# Reading a nanobody interface on the sulfur carrier protein ThiS

The starting design is a 126-residue nanobody that rests its CDR3 loop along a strand of the target, with CDR1 touching down beside it. The target is the sulfur carrier protein ThiS from the Bacteroidota/Chlorobiota group. All structures and binding effects here are computed, and nothing is measured experimentally.

Target sequence: MKVRVNSEKYELNDGDRVIALLKRLDLEGKKGFAVAVNAEVVPRSRWSDFLLHEEDEIIIISAAQGG

Starting nanobody: QVQLVESGGGLVQAGDSLRLSCAASGRTSLIKAVAWFRQAPGKEREFVAAIRWKSGSTYYADSVRGRFTISKDNAKNTVNLRMNSLKSEDTAIYYCAASVVFIIGPLDDENDYFYWGQGTQVTVSS

Co-folded model of the target and the binder:
């Protein structure tokens, strides 16, 4: 299936969840960022079970503490 | 994933110029920002310069502002650091780093960069 990650086309396997994307981006286990799918924030507790679908728009953004 | 390889380091005299290059490969369309950091012996790694990939906005540490210029070459997927008026204090290993997430605010936090090159040594003799 094809999705968009920060406005760029990205190909995933059918049935992939948010955690699968984060593993491919080497972001699994990293802190300091947030994930939204179709303009809705997906909390870290949902990353392993949140299904992604064709044409989903995924935004990954740093959650800076200020500074 | 993204791989970065720095080049262009070397030994120069104070007052000289050098140009460092950072060649990006892999899924480079995902890059949102590229930065240079440096680490001198016995010091912590510090921010040097950064560029936002899409807008081209640039950021510089105060210690290099006016002497260093960061730029990108979209055709070659490279980011360059032109270093003019080099000083002995600029001696360090220079690292190229990239982020694939959107960064809110300043680009000078190394924890926002997830891909790092091996580093290239710059030595400025007086």
């Amino acid at each position: 299936m094809k999705v968009r990650v920060n406005s760029e086309k990205y190909e995933l396997n059918d049935g992939d969840r948010v955690i699968a994307l984060l593993k491919r981006l080497d972001l699994e286990g990293k802190k300091g960022f947030a994930v939204a799918v179709n303009a809705e924030v997906v909390p870290r507790s949902r990353w392993s079970d949140f299904l992604l679908h064709e044409e989903d728009e995924i935004i990954i953004i740093s959650a800076a503490q200020g500074g | 994933q993204v791989q970065l390889v720095e080049s262009g380091g070397g030994l120069v005299q104070a007052g000289d110029s050098l140009r460092l290059s950072c060649a990006a490969s892999g899924r480079t369309s995902l890059i949102k920002a590229v930065a240079w950091f440096r680490q001198a012996p016995g010091k912590e790694r510090e921010f040097v310069a950064a560029i936002r990939w899409k807008s081209g906005s640039t950021y510089y540490a105060d210690s290099v502002r006016g002497r260093f210029t960061i730029s990108k070459d979209n055709a070659k997927n490279t980011v360059n650091l032109r270093m003019n008026s080099l000083k002995s204090e600029d001696t360090a290993i220079y690292y190229c780093a990239a982020s694939v997430v959107f960064i809110i605010g300043p680009l000078d936090d190394e924890n926002d960069y997830f891909y790092w090159g091996q580093g290239t040594q710059v030595t400025v003799s007086s």

Residues are numbered sequentially along each chain, without an antibody numbering scheme.

In CDR3, the binder's Phe102 pairs its backbone with the target's Ile60 and Ser62, while Val101 and Ile104 lie against the same strand. Val100 hydrogen bonds through its backbone to the target's Asn6. Further along, Phe114 and Tyr115 meet the target's stretch from Leu25 to Lys30. In CDR1, Arg27 and Leu30 lean on the target's Tyr10, and Lys32 reaches its Asn6.

Each variant makes changes to the binder and is compared with the parent sequence, meaning the best design up to that point.

## The CDR loops across the target's strands

Q: Would Val101Thr leave the binder's predicted binding any different from that of the parent sequence?

A: Yes, it is predicted to bind more weakly. Val101, in CDR3, packs against the target's Ile60, Ile61 and Ser62, whereas the variant cannot be placed on the target with confidence. Threonine has nearly the shape of valine but trades a methyl group for a hydroxyl, which is probably unwelcome on this largely nonpolar surface.

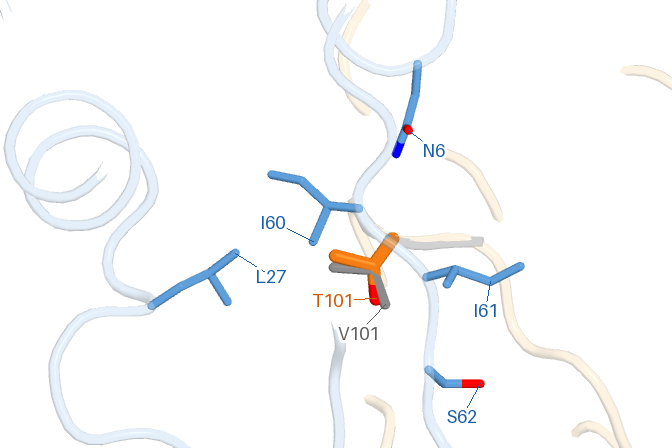
Val101Thr laid onto the parent's pose near the target's Ile60, Ile61 and Ser62, with the old side chain gray, the new one orange and target residues blue. Each close-up shows one of several predicted models, with close polar atoms joined by dashes; the text goes by what most predictions agree on, which may be fewer bonds.

Q: Could Phe102Ala with Tyr115Asn give the binder a tighter predicted hold?

A: No, the computed hold is looser. In the parent, the Phe102 ring touches the target's Asn6, Ile59 and Ile61. Tyr115, also in CDR3, rests on the target's Asp26 and hydrogen bonds to it and to the Leu25 backbone. No reliable pose emerges for the variant. Losing two large aromatic side chains plausibly strips away too much contact surface, but the cost cannot be divided between them.

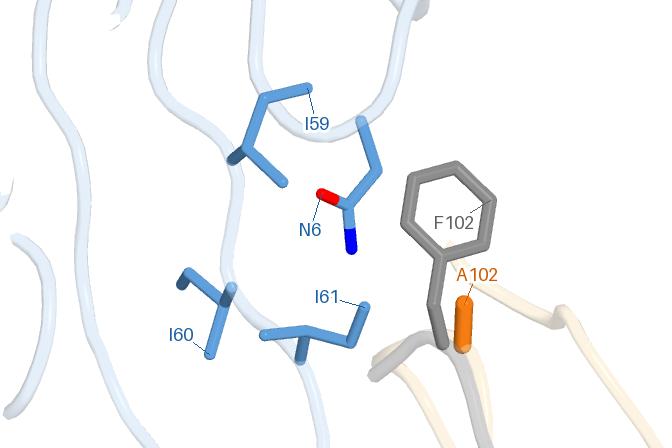
Phe102Ala laid onto the parent's pose, with the target's Asn6, Ile59, Ile60 and Ile61.

Q: Suppose someone swaps in Leu30Asn. Would that be a predicted upgrade for binding?

A: No, a predicted downgrade. Leu30, in CDR1, lies against the target's Tyr10, and with asparagine the binder's placement becomes uncertain. A small polar amide is likely a poor substitute for hydrocarbon against an aromatic ring.

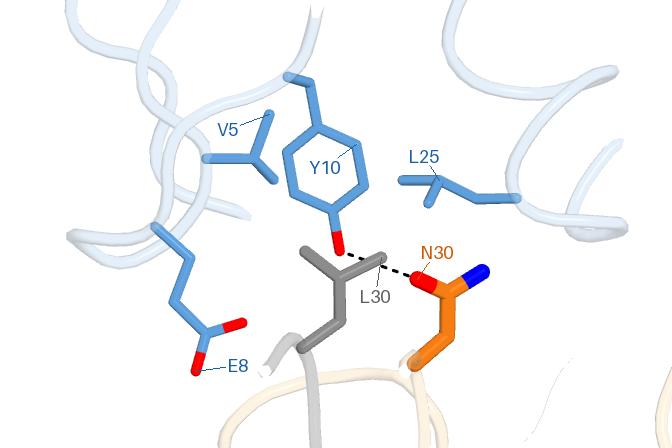
Leu30Asn with the target's Val5, Glu8, Tyr10 and Leu25.

Q: Does the variant with Ser55Asp and Ser99Asp retain less predicted affinity than the parent sequence?

A: Yes, it is expected to retain less. Neither Ser55 in CDR2 nor Ser99 in CDR3 touches the target consistently, yet the variant has no dependable pose, so the contacts do not explain the result. The added negative charges might disturb the loops or repel acidic target residues. The parent sequence is still the starting design.

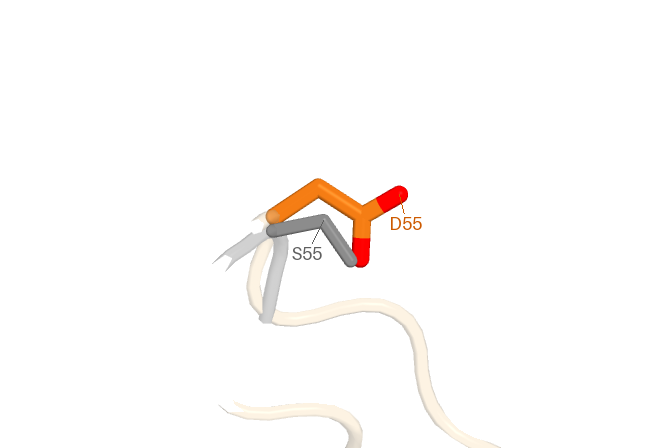
Ser55Asp laid onto the parent's pose, with no target residue near enough to be drawn.

Q: Would Leu30Tyr make any difference to how strongly the binder is predicted to bind?

A: Yes, modelled binding is weaker. Where leucine packs on the target's Tyr10, tyrosine leaves the complex without a trustworthy pose. Taken with the asparagine result, this suggests that the spot suits a medium-sized aliphatic group better than either a small amide or a bulky ring.

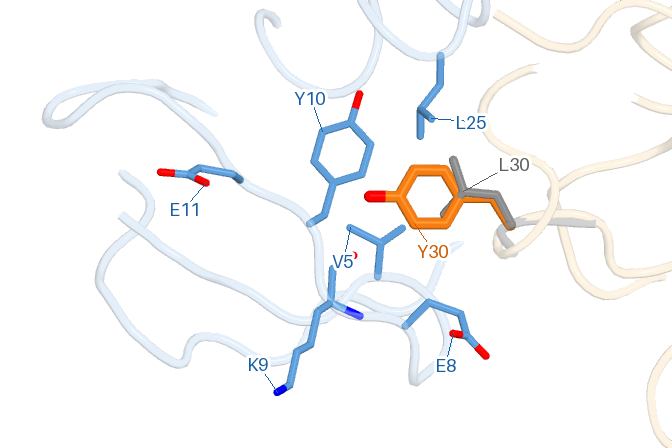
Leu30Tyr laid onto the parent's pose, with the target's Val5, Glu8, Lys9, Tyr10, Glu11 and Leu25.

## The strand pairing and its flanks

Q: Could Phe102Leu tighten the binder's predicted hold on the target?

A: Yes, the predicted hold is tighter. Leucine keeps the backbone pairing with the target's Ile60 and Ser62 and still packs on Asn6 and Ile61. It gives up the Ile59 contact and a further backbone hydrogen bond to Ser62, while the binder's Asp112 gains a hydrogen bond to that serine. A smaller side chain that remains hydrophobic may let CDR3 settle more comfortably. Phe102Leu enters the parent sequence.

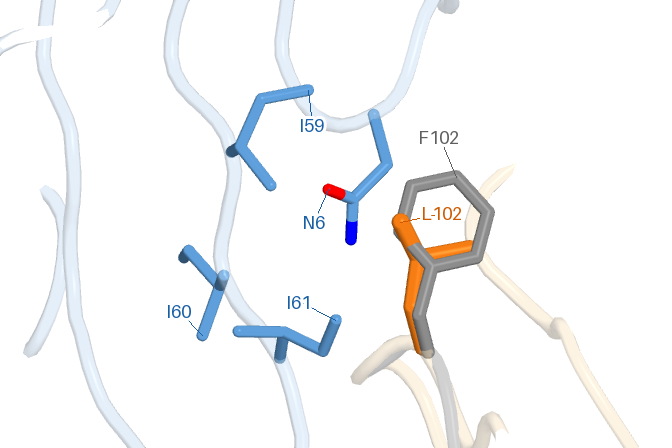
Phe102Leu with the target's Asn6, Ile59, Ile60 and Ile61.

Q: Suppose Phe114His goes in. Is binding expected to get an upgrade?

A: No, it is computed to be a downgrade. Like phenylalanine, histidine at this CDR3 position packs on the target's Leu27 and Lys30, and it adds a backbone hydrogen bond to Lys30. The backbones of the binder's Leu102 and Ile104 also gain bonds to the target's Ser62. However, Val101 and Asp112 lose their contacts with that serine, and Tyr115 loses its bond to Asp26. The polar ring probably suits Leu27 and the hydrocarbon stem of Lys30 less well, and new hydrogen bonds do not guarantee a net gain.

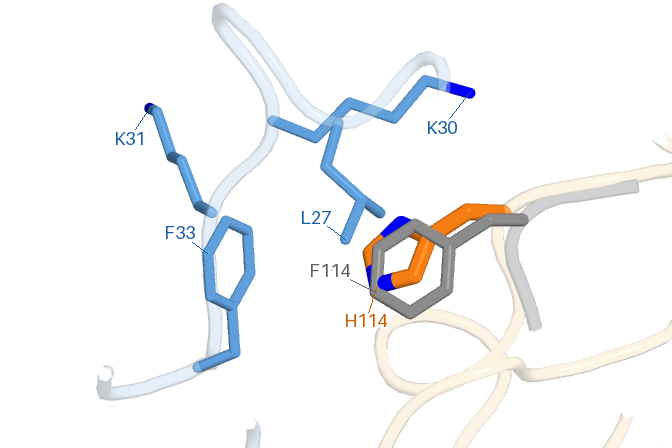
Phe114His with the target's Leu27, Lys30, Lys31 and Phe33.

Q: Does the Arg27Tyr variant keep less computed affinity than the parent sequence?

A: No, it is predicted to hold more. Both side chains at this CDR1 position pack on the target's Tyr10, but a ring may do so more favorably than a long, flexible, charged chain. The binder's Leu30 also gains contact with the target's Glu8, although Val100 leaves Leu27 and Tyr115 drops its hydrogen bond to Asp26. Arg27Tyr is carried forward.

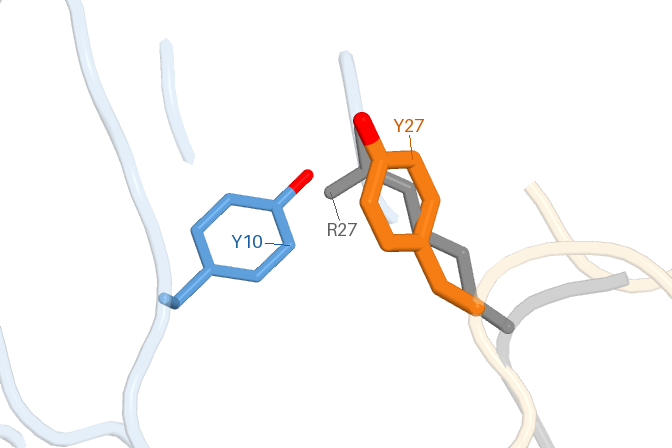
Arg27Tyr beside the target's Tyr10.

Q: Would Leu102Lys with Phe114Leu shift predicted binding relative to the parent sequence?

A: Yes, the variant is predicted to bind far more weakly. In the parent, Leu102 packs on the target's Asn6 and Ile61 at the strand pairing, and Phe114 covers Leu27, Lys30 and Phe33. The variant finds no convincing pose. Placing a charge against the isoleucines is a plausible cause, but the smaller side chain at 114 may contribute too.

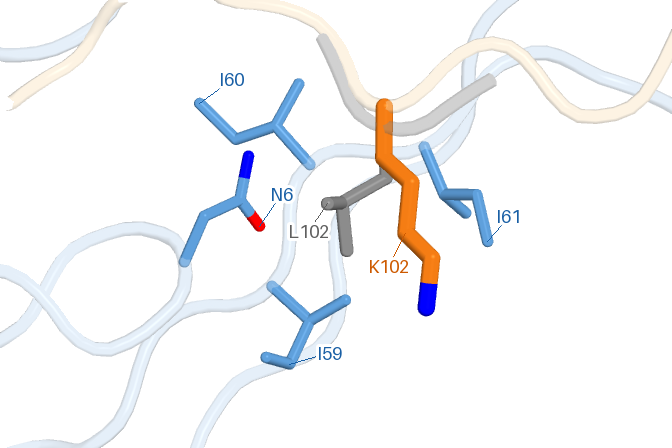
Leu102Lys with the target's Asn6, Ile59, Ile60 and Ile61.

## Around the target's Asn6

Q: Could Lys32Gln give the binder a firmer hold in the predictions?

A: Yes, the modelled hold is firmer. Lys32, in CDR1, packs on the target's Asn6 and hydrogen bonds to its backbone, while glutamine only grazes that residue. The binder's Tyr115 recovers its bond to the target's Asp26, and Phe114 loses touch with Phe33. These contacts do not clearly account for the gain, though removing a charge from the edge of the interface may help. Lys32Gln joins the parent sequence.

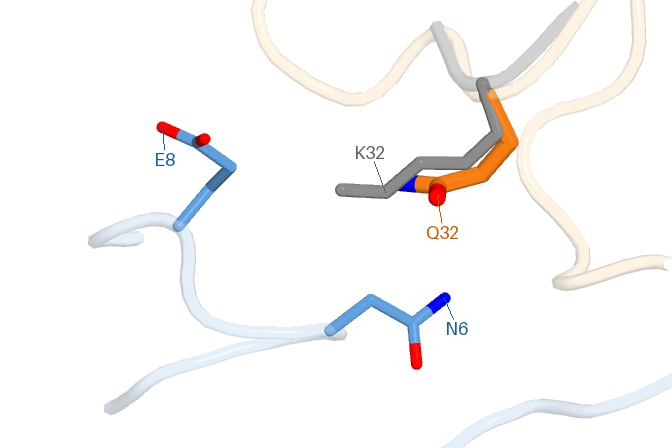
Lys32Gln with the target's Asn6 and Glu8.

Q: Suppose someone combines Leu30Asn and Val100Ile. Would the predictions call that an upgrade?

A: No, they show a large downgrade. Leu30 packs on the target's Glu8 and Tyr10, but asparagine merely brushes those residues, Val5 and Leu25. In CDR3, Ile100 keeps valine's backbone hydrogen bond to the target's Asn6 and adds packing on Leu25 and Leu27. Since Leu30Asn alone is unfavorable in the starting design, it is the likelier cause. The effect of isoleucine by itself remains unknown.

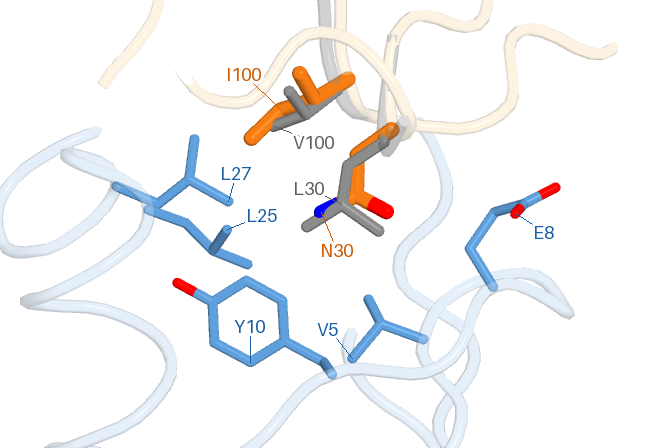
Leu30Asn and Val100Ile with the target's Val5, Glu8, Tyr10, Leu25 and Leu27.

Q: Does the variant with Val101Leu and Ile104Pro retain less modelled affinity than the parent sequence?

A: No, it is computed to hold more. In this parent, Val101 touches the target's Leu27, Phe33, Ile60, Ile61 and Ser62. Leucine keeps Leu27, Phe33 and Ser62 but leaves the isoleucines. Proline at 104 packs on Ile61 just as isoleucine does. Elsewhere, the binder's Leu30 reaches the target's Val5, and Leu102 reaches Ile59. Leucine may fit its site better, or proline may stiffen CDR3 in a useful shape, and this variant cannot separate the two. Both changes are kept.

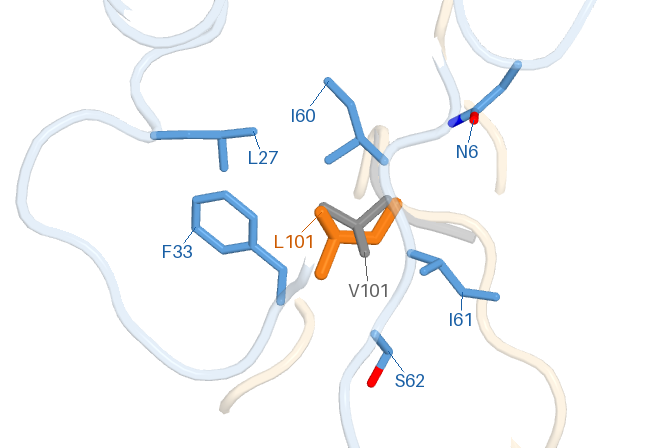
Val101Leu with the target's Asn6, Leu27, Phe33, Ile60, Ile61 and Ser62.

## The target's Tyr10 and the stretch from Leu25 to Phe33

Q: Would Val100Thr leave the binder any different from the parent sequence in predicted binding?

A: Yes, weaker binding is expected. The backbone hydrogen bond to the target's Asn6 survives, but valine's packing on Leu25 disappears. As at position 101, a hydroxyl seems a poor replacement for a methyl group beside a nonpolar neighbor.

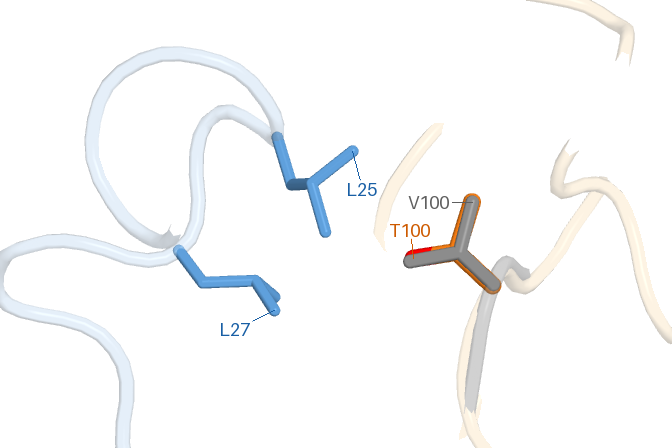
Val100Thr with the target's Leu25 and Leu27.

Q: Could Tyr27His give the binder a tighter computed hold?

A: No, the predicted hold stays similar. In this parent, Tyr27 packs on the target's Tyr10 and hydrogen bonds to the Lys9 backbone. Histidine makes only glancing contact with Tyr10, while the binder's framework residue Gln1 gains a backbone pairing with the target's Arg24. That gain may offset the loss, or the tyrosine's contacts may matter less than the absence of arginine. Tyr27 stays.

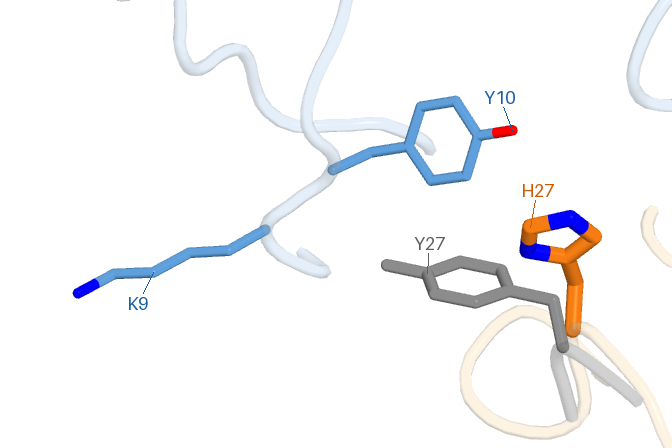
Tyr27His with the target's Lys9 and Tyr10.

Q: Suppose Phe114Met is swapped in. Would that upgrade predicted binding?

A: No, the prediction is more of a wash. Methionine packs on the target's Leu27 and Lys30 as phenylalanine does, and the binder's Leu101 picks up contact with Ile60. Set beside the histidine result, this suggests that nonpolar bulk matters more here than a ring does. The parent sequence keeps Phe114.

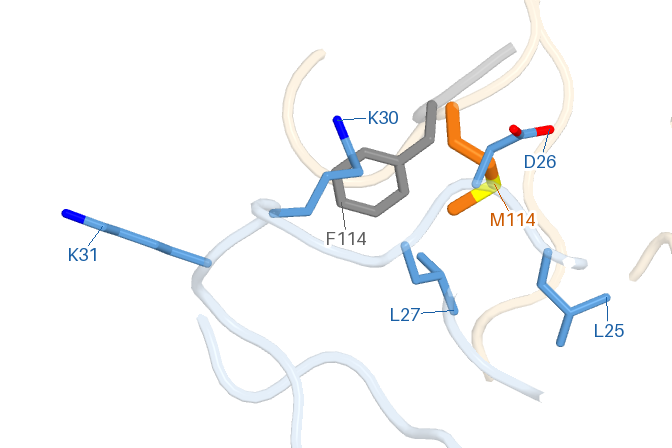
Phe114Met with the target's Leu25, Asp26, Leu27, Lys30 and Lys31.

Q: Does the Leu101Met variant retain less predicted affinity than the parent sequence?

A: Yes, it is modelled to retain less. Methionine still touches the target's Phe33 and Ser62 but exchanges Leu27 for Ile60. The binder's Leu30 also loses the target's Val5, and Leu102 loses Ile59. Being hydrophobic is apparently not enough at 101, where a branched, wholly nonpolar side chain may seat the binder better. Leu101 remains.

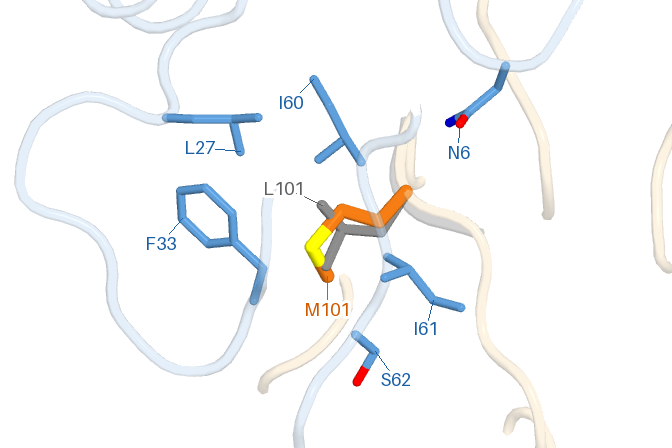
Leu101Met with the target's Asn6, Leu27, Phe33, Ile60, Ile61 and Ser62.

## What ThiS asks of a binder

The best design overall carries Arg27Tyr, Lys32Gln, Val101Leu, Phe102Leu and Ile104Pro. It is predicted to bind far better than the starting design, and its interface is modelled with confidence.

Final nanobody: QVQLVESGGGLVQAGDSLRLSCAASGYTSLIQAVAWFRQAPGKEREFVAAIRWKSGSTYYADSVRGRFTISKDNAKNTVNLRMNSLKSEDTAIYYCAASVLLIPGPLDDENDYFYWGQGTQVTVSS

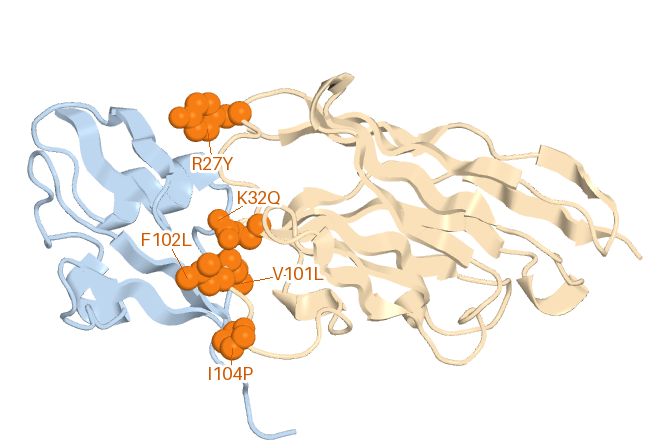
The whole final complex, with the target pale blue, the binder pale orange and the side chains that differ from the start shown as orange spheres.

The predictions favor a CDR3 backbone paired with the target's Ile60 and Ser62 and surrounded by nonpolar side chains. On the binder, that means Val100 against the target's Leu25, Leu101 against Leu27 and Phe33, and Leu102 against Asn6, Ile59 and Ile61. Pro104 rests on Ile61, though its benefit is seen only together with Leu101. Position 114 takes phenylalanine or methionine over the target's Leu27 and Lys30.

In CDR1, the predictions favor leucine at 30, which covers the target's Val5, Glu8, Tyr10 and Leu25. They also prefer tyrosine to arginine at 27, with histidine doing about as well as tyrosine, and glutamine to lysine at 32. Polar links complete the modelled interface, though none is tested alone: the binder's Lys54 forms a salt bridge with the target's Glu8, Asp112 bonds to Ser62, and Gln1 and Tyr115 bond to Asp26.

The predictions disfavor threonine at 100 or 101, methionine at 101, histidine at 114, and asparagine or tyrosine at 30. Alanine or lysine at 102 and aspartates at 55 and 99 also look risky, although each is seen only alongside another change. Overall, the computed preference is for well-fitted, mostly aliphatic side chains at the center, with polar contacts around them.